# Mutating a nanobody against an ArsR family regulator

The target is a regulatory ArsR family protein from Halanaerobium, or possibly one domain of it. Its largely helical site brings the N-terminus together with a later stretch of the chain.

Target sequence: MKKLLNFLKCIADENRLKILKLLLDSQFCVCQLQELLDKSQSSVSQHLSYFKQLNLLNEDKSGKLIYYSIDRSVYDSFLANLISLKASSLSELELEDLENKINNLDTAAEIRTENKERGCC

Starting nanobody: EVQLVESGGGLVQPGGSLRLSCTTSTSINIFYKMGWYRQAPGKQRELVASILVSGNTKYADSMKGRFTISRDNARNTVFLEMNNLTTEDTAVYYCNAKRVSFGGGEYDYWGQGTQVTVSS

In silico complex, binder last:
């Protein structure tokens, strides 16, 4: 759950979504990303650090330049997890504690004669 | 429990073709990568082809152009179509599926293997 959440937080930014799209399609160095996004080197490097923390970047050194692209296996691991939210049971997602709580909801409600905790919503 | 079941192996003449199938017991979409590996007697298991959940494919250099990997999400199945087979393709072929769980655990799942024998 935390790795998927960190990925979602990474791409919940307009510039990082643009970078993600660019690096899914091709390879770019920092200077090219600066030009494409009209941003400073420090801004682009900061954005790239979020991708690096998620192991999303491949680096290809060509002379003194580093060209970045998205690691498709890592990216697809996040994609598969998003698809799994619908396709999988709570136990298959390692959310057994939540499954157990759901199975016990009626027991908790039966204890209460007048349930103002309908605001559990 | 995740189970992978291979089928489609057998005996074939050189120059012939086979289609291997790998069916999963769960939704195929929980695996970010599926693939086929092979192991000839006395050799290390080697990648043949892989396919990502997005559909992107990779092939070992020696298989490129002869083999095709594909997936059928509705049938929870990955296929390997093998053409122009030679005796060098004789091996046990294994299905593999890779998953990263929500907790961040990395899992590899393997089938039992299916024998492919290319012999005149």
């Amino acid at each position: 759950m935390k790795k998927l959440l960190n990925f979602l937080k990474c791409i919940a930014d307009e510039n990082r979504l643009k970078i993600l799209k660019l690096l899914l399609d091709s390879q770019f160095c920092v200077c090219q990303l600066q030009e494409l996004l009209d941003k400073s080197q420090s801004s682009v490097s900061q954005h790239l650090s979020y991708f690096k923390q998620l192991n999303l970047l491949n680096e290809d050194k060509s002379g003194k330049l580093i060209y970045y692209s998205i690691d498709r296996s890592v990216y697809d691991s996040f994609l598969a997890n998003l698809i799994s939210l619908k396709a999988s049971s709570l136990s298959e997602l390692e959310l057994e504690d939540l499954e157990n709580k759901i199975n016990n909801l009626d027991t908790a409600a039966e204890i209460r004669t007048e349930n103002k905790e309908r605001g559990c919503c | 429990e995740v189970q992978l079941v291979e089928s489609g192996g057998g005996l074939v003449q050189p120059g012939g073709s086979l289609r291997l199938s790998c069916t999963t017991s769960t939704s195929i979409n929980i695996f970010y990568k599926m693939g086929w590996y092979r192991q000839a007697p006395g050799k290390q298991r080697e990648l043949v082809a892989s396919i990502l959940v997005s559909g992107n494919t990779k092939y070992a250099d020696s298989m490129k152009g002869r083999f095709t990997i594909s997936r059928d999400n509705a049938r929870n199945t990955v296929f390997l179509e093998m053409n122009n087979l030679t005796t060098e393709d004789t091996a046990v072929y294994y299905c593999n599926a890779k998953r990263v769980s929500f907790g961040g655990g990395e899992y590899d799942y393997w089938g039992q293997g299916t024998q492919v024998t290319v012999s005149s």

All structures and outcomes here are computed rather than measured, so real binding may differ. Numbering runs sequentially along each chain, with no antibody scheme. The mutations lie in the nanobody's binding loops, CDR1 to CDR3, and each mutant is compared with the parent sequence, the best design so far.

## Phenylalanine in place of Asn29

What does an aromatic ring do here in CDR1? It causes a large predicted loss. Asn29 rests against the target's Ile83, seemingly a good partner for phenylalanine, yet the mutant cannot be placed reliably on the target. The ring may be too bulky.

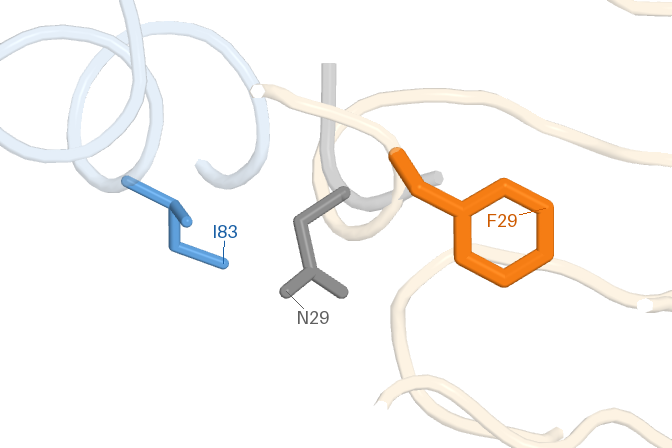
Phenylalanine (orange) in place of Asn29 (gray), overlaid on the parent's pose beside target Ile83 (blue). Only one of the repeated predictions is pictured each time, with dashes for its possible hydrogen bonds; a bond that most other predictions lack is treated as absent in the text.

## Aspartate in place of Asn56, glycine in place of Ser101, methionine in place of Gly103

How does a new CDR2 charge combine with two CDR3 mutations? Predicted binding is stronger, and this mutant becomes the parent sequence.

Asn56 only grazes the target's Arg72, whereas aspartate forms a salt bridge with it. Met103 turns glancing contact with target Met1 and Glu94 into packing, adding a backbone hydrogen bond to Glu94, while Gly101 gives up serine's hydrogen bond to that residue. The new contacts plausibly outweigh the lost one, but no single mutation can be credited.

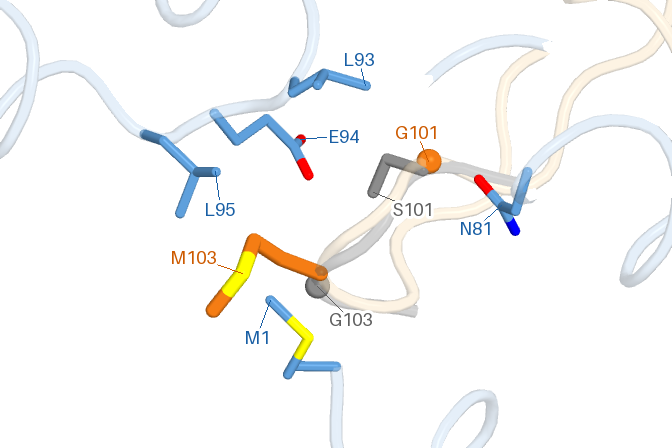
Methionine in place of Gly103 and glycine in place of Ser101, near target Met1, Asn81 and Glu94.

## Histidine in place of Thr26

Does a larger polar residue matter at this CDR1 position? Computed binding is about the same, and the parent sequence stays. Both side chains merely brush the target's Glu92. The binder's Met103 loses its backbone hydrogen bond to target Glu94 at no evident cost.

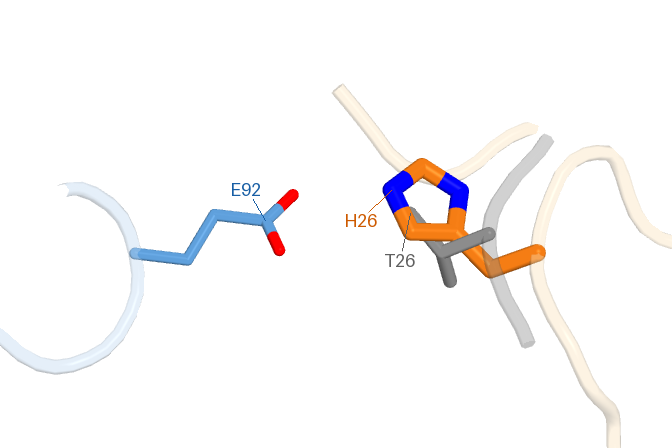
Histidine in place of Thr26, near target Glu92.

## Leucine in place of Val100

What does one extra carbon do in CDR3? Computed binding goes down. Like valine, leucine lies against target Ser77 and hydrogen-bonds through its backbone to target Asn81. However, the binder's Met103 loses its packing with target Met1 and its bond to Glu94, suggesting that leucine shifts the loop.

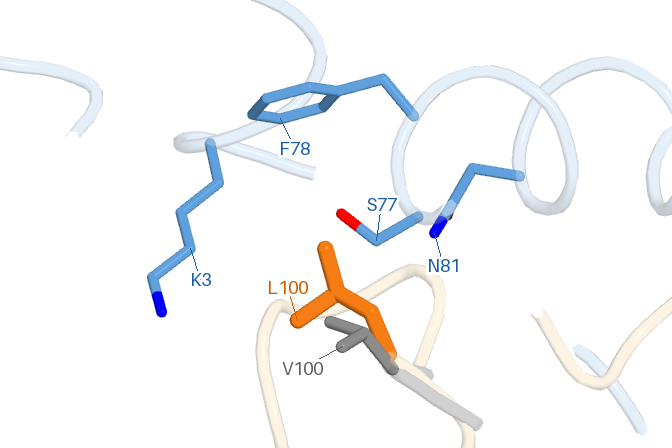
Leucine in place of Val100, near target Ser77 and Asn81.

## Glycine in place of Thr26

What if this CDR1 side chain is removed? The mutant is predicted to bind more weakly. The faint contact with target Glu92 disappears, as do Phe102's packing against target Asn81 and Met103's bond to target Glu94. Since histidine is tolerated here, glycine's flexibility may be the cause.

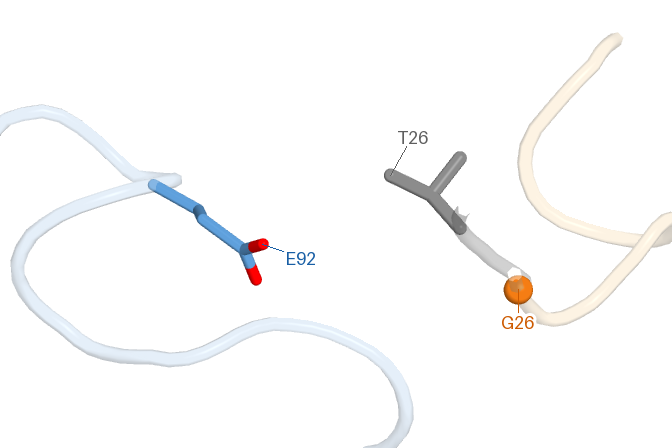
Glycine in place of Thr26, near target Glu92.

## Methionine in place of Leu52

How does exchanging hydrophobic residues in CDR2 turn out? Predicted binding is weaker. Both lie against the target's Arg72 and Asp76, so the contacts do not explain the difference.

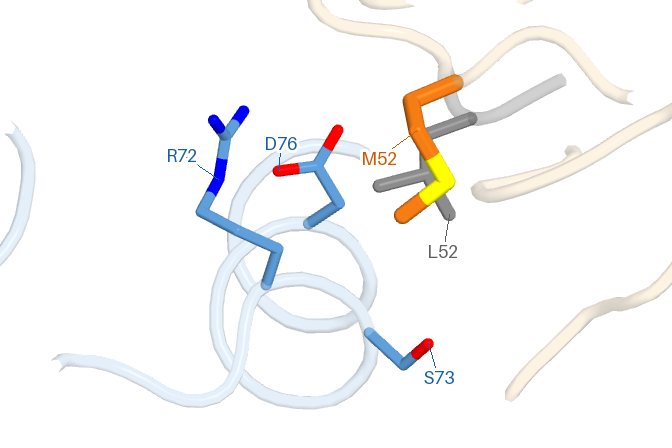
Methionine in place of Leu52, near target Arg72, Ser73 and Asp76.

## Phenylalanine in place of Gly101

What happens when this CDR3 glycine gains a ring? The mutation is predicted to impair binding. Glycine skims target Asn81 and Glu94, and phenylalanine skims only Asn81. The binder's Arg99, Val100 and Met103 all lose hydrogen bonds to the target, so the ring probably disturbs the loop while adding little.

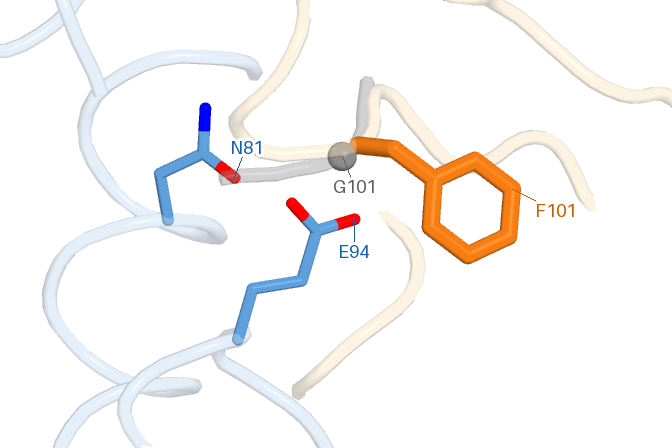
Phenylalanine in place of Gly101, near target Asn81 and Glu94.

## Tyrosine in place of Asn29, asparagine in place of Ser54, histidine in place of Arg99

What comes of one mutation in each loop? Computed binding falls sharply, and no dependable pose emerges. In the parent sequence, Asn29 meets target Ile83, Ser54 hydrogen-bonds to target Arg72 and Asp76, and Arg99 bonds to the backbone of target Glu92. Tyrosine may repeat phenylalanine's trouble at position 29, but the effects cannot be separated.

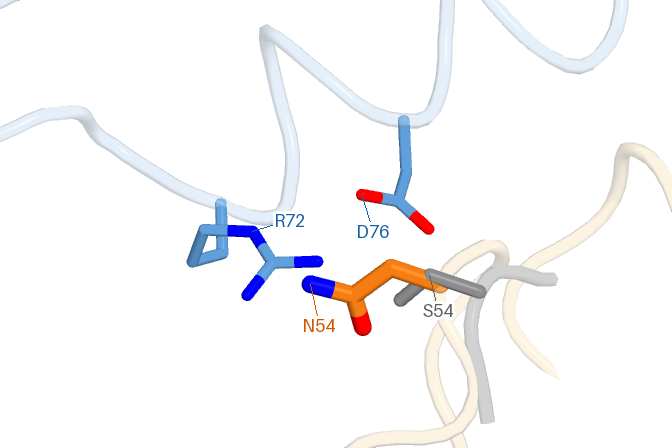
Asparagine in place of Ser54, overlaid on the parent's pose near target Arg72 and Asp76.

## Threonine in place of Arg99, serine in place of Gly101, glycine in place of Met103

How does CDR3 fare with two starting residues restored and its arginine replaced? Predicted binding is much weaker. Thr99 lacks arginine's bond to target Glu92, Gly103 retains only light contact with target Met1 and Glu94, and Ser101 does not recover its original hydrogen bond. The binder's Val100, Phe102 and Tyr107 lose contacts too, suggesting that the whole loop loosens.

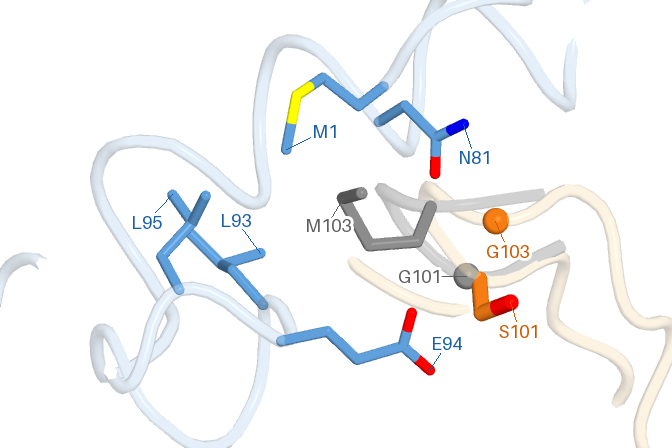
Glycine in place of Met103 and serine in place of Gly101, near target Met1, Asn81 and Glu94.

## Lysine in place of Ser54

Does a positive charge suit this CDR2 position? The predicted loss is large, leaving the binder's placement uncertain. The small serine hydrogen-bonds to both Arg72 and Asp76 of the target. Lysine could in principle pair with the aspartate, but it is probably too long and may repel the arginine.

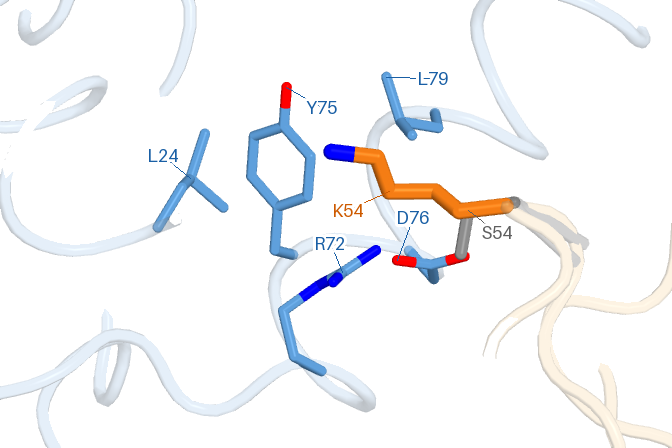
Lysine in place of Ser54, overlaid on the parent's pose near target Arg72, Tyr75 and Asp76.

## Leucine in place of Ile30

Can moving a methyl branch in CDR1 make a difference? This mutant is predicted to bind more tightly and becomes the parent sequence. Isoleucine only grazes target Ala80, Ser84 and Ser88, whereas leucine settles against target Glu92.

The binder's Asn29 gains a backbone hydrogen bond to target Ser84 and packing with Ala87, and its Phe102 gains a backbone bond to target Asn81. The new shape seems to let nearby residues seat better.

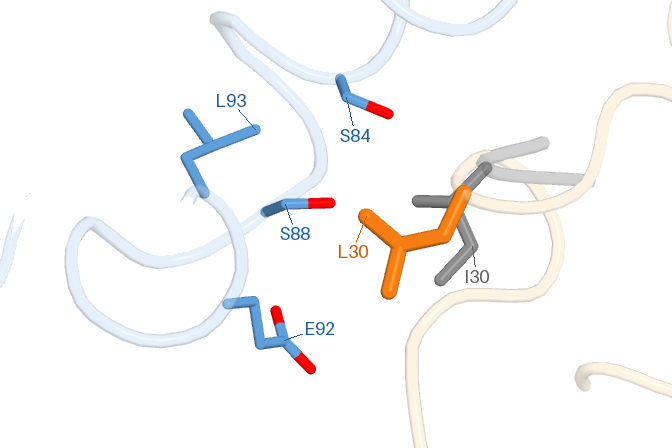
Leucine in place of Ile30, near target Ser84, Ser88 and Glu92.

## Aspartate in place of Gly104

What does an acidic side chain do here in CDR3? Computed binding goes up, and the mutation joins the parent sequence. Glycine hardly reaches the target's Met1, but aspartate nestles against Met1, Lys2 and Lys3 and hydrogen-bonds to their backbone. The start of a helix offers free backbone NH groups, which, with the nearby lysines, likely suit a carboxylate.

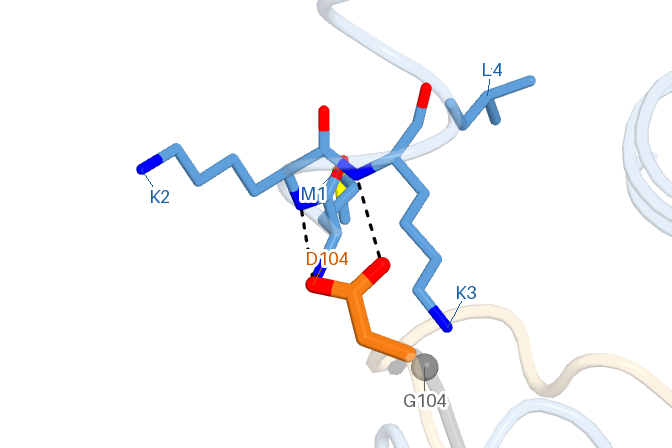
Aspartate in place of Gly104, near target Met1, Lys2, Lys3 and Leu4.

## Aspartate in place of Gly101

And the same mutation three residues earlier? It brings a predicted loss. Where glycine makes only light contact, aspartate presses against the target's Glu94, and the like charges probably repel. The binder's Leu30, Phe102 and Met103 also lose some packing.

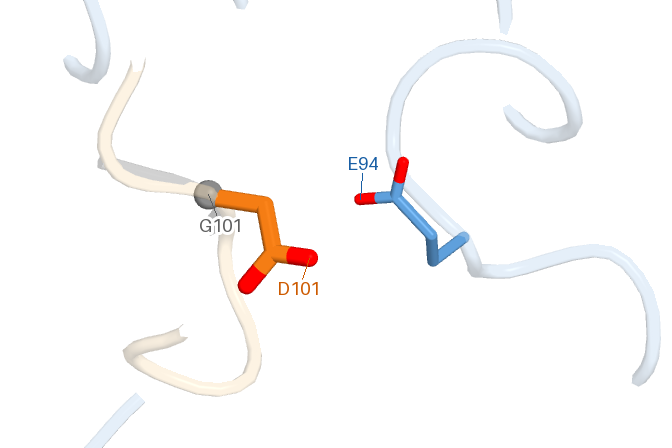
Aspartate in place of Gly101, near target Glu94.

## Tyrosine in place of Lys33, lysine in place of Leu52, tyrosine in place of Met103

How do these mutations across all three loops add up? Predicted binding is weaker. Tyr33 loses lysine's hydrogen bond to target Ser73, Lys52 keeps leucine's packing and adds Ser73, and Tyr103 trades target Met1 for Leu95.

Hydrogen bonds come and go elsewhere, and the binder's Asp56 ends up near the like-charged target Asp76. Any of these changes could contribute.

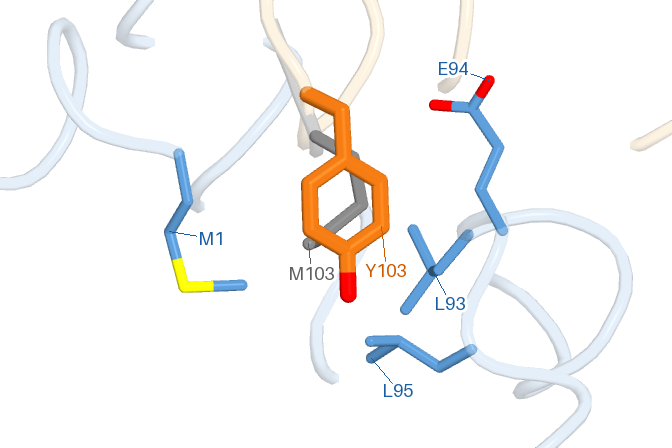
Tyrosine in place of Met103, near target Met1, Glu94 and Leu95.

## Aspartate in place of Thr26, lysine in place of Leu52, glutamate in place of Ser54

What do three new charges do in CDR1 and CDR2? Computed binding drops steeply, with no trustworthy pose. In the parent sequence, Thr26 now rests against target Glu92, while Leu52 and Ser54 meet target Arg72 and Asp76. Each new charge could therefore face a like charge, though which matters most is unknown.

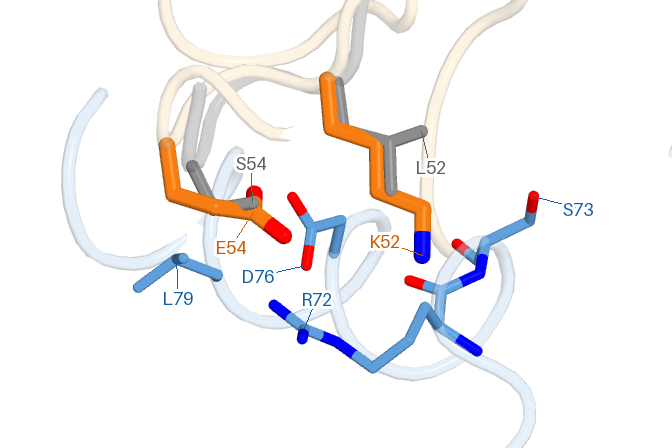
Glutamate in place of Ser54 and lysine in place of Leu52, overlaid on the parent's pose near target Arg72 and Asp76.

## Lysine in place of Tyr32, threonine in place of Val100, asparagine in place of Met103

What if CDR1 and CDR3 become more polar? The mutant is predicted to bind far more weakly. Lys32 lacks tyrosine's packing with target Ser73, Thr100 lacks valine's with target Ser77, and Asn103 leaves target Met1, although it hydrogen-bonds to Glu94. Other CDR1 contacts vanish too. The new bonds apparently cannot repay the lost packing.

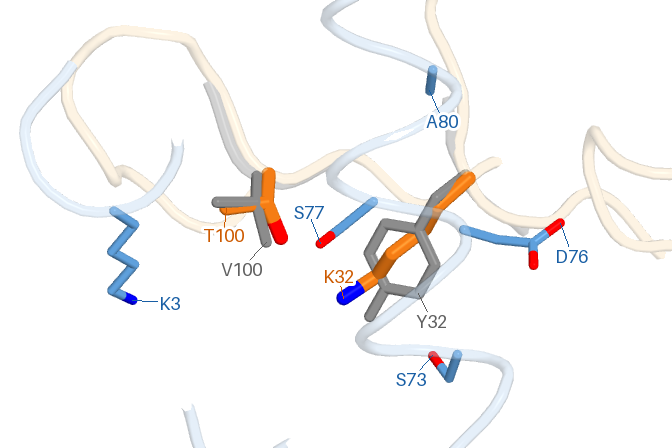
Lysine in place of Tyr32 and threonine in place of Val100, near target Ser73, Asp76 and Ser77.

## What this target wants from a binder

The best design carries Leu30, Asp56, Gly101, Met103 and Asp104, and its predicted binding is far stronger than the starting nanobody's.

Final sequence: EVQLVESGGGLVQPGGSLRLSCTTSTSINLFYKMGWYRQAPGKQRELVASILVSGDTKYADSMKGRFTISRDNARNTVFLEMNNLTTEDTAVYYCNAKRVGFMDGEYDYWGQGTQVTVSS

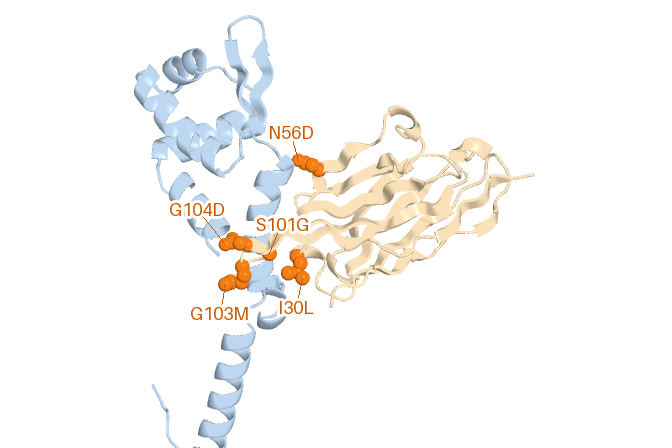
The final complex, with the target pale blue, the binder pale orange and the mutated side chains as orange spheres.

The predictions favor acidic residues where the target offers complementary partners: Asp104 at its N-terminus and, though never tested alone, Asp56 beside its Arg72. Around the target's Asp76, they favor the binder's small, hydrogen-bonding Ser54, with aromatic Tyr32 and hydrophobic Leu52 and Val53 for packing. In CDR1, they favor compact Asn29 and leucine at position 30.

In CDR3, the modelled interface rests on Phe102 among the target's Met1, Leu4, Leu85, Leu93 and Leu95. It is supported by compact Val100, glycine at 101 and hydrophobic Met103, while Arg99 and Tyr107 make polar contacts with target Glu94.

The predictions disfavor rings at binder position 29, long charged residues at 54, glycine at 26, leucine at 100, and a ring or negative charge at 101. They also argue against placing like charges together or trading established packing for extra polar groups.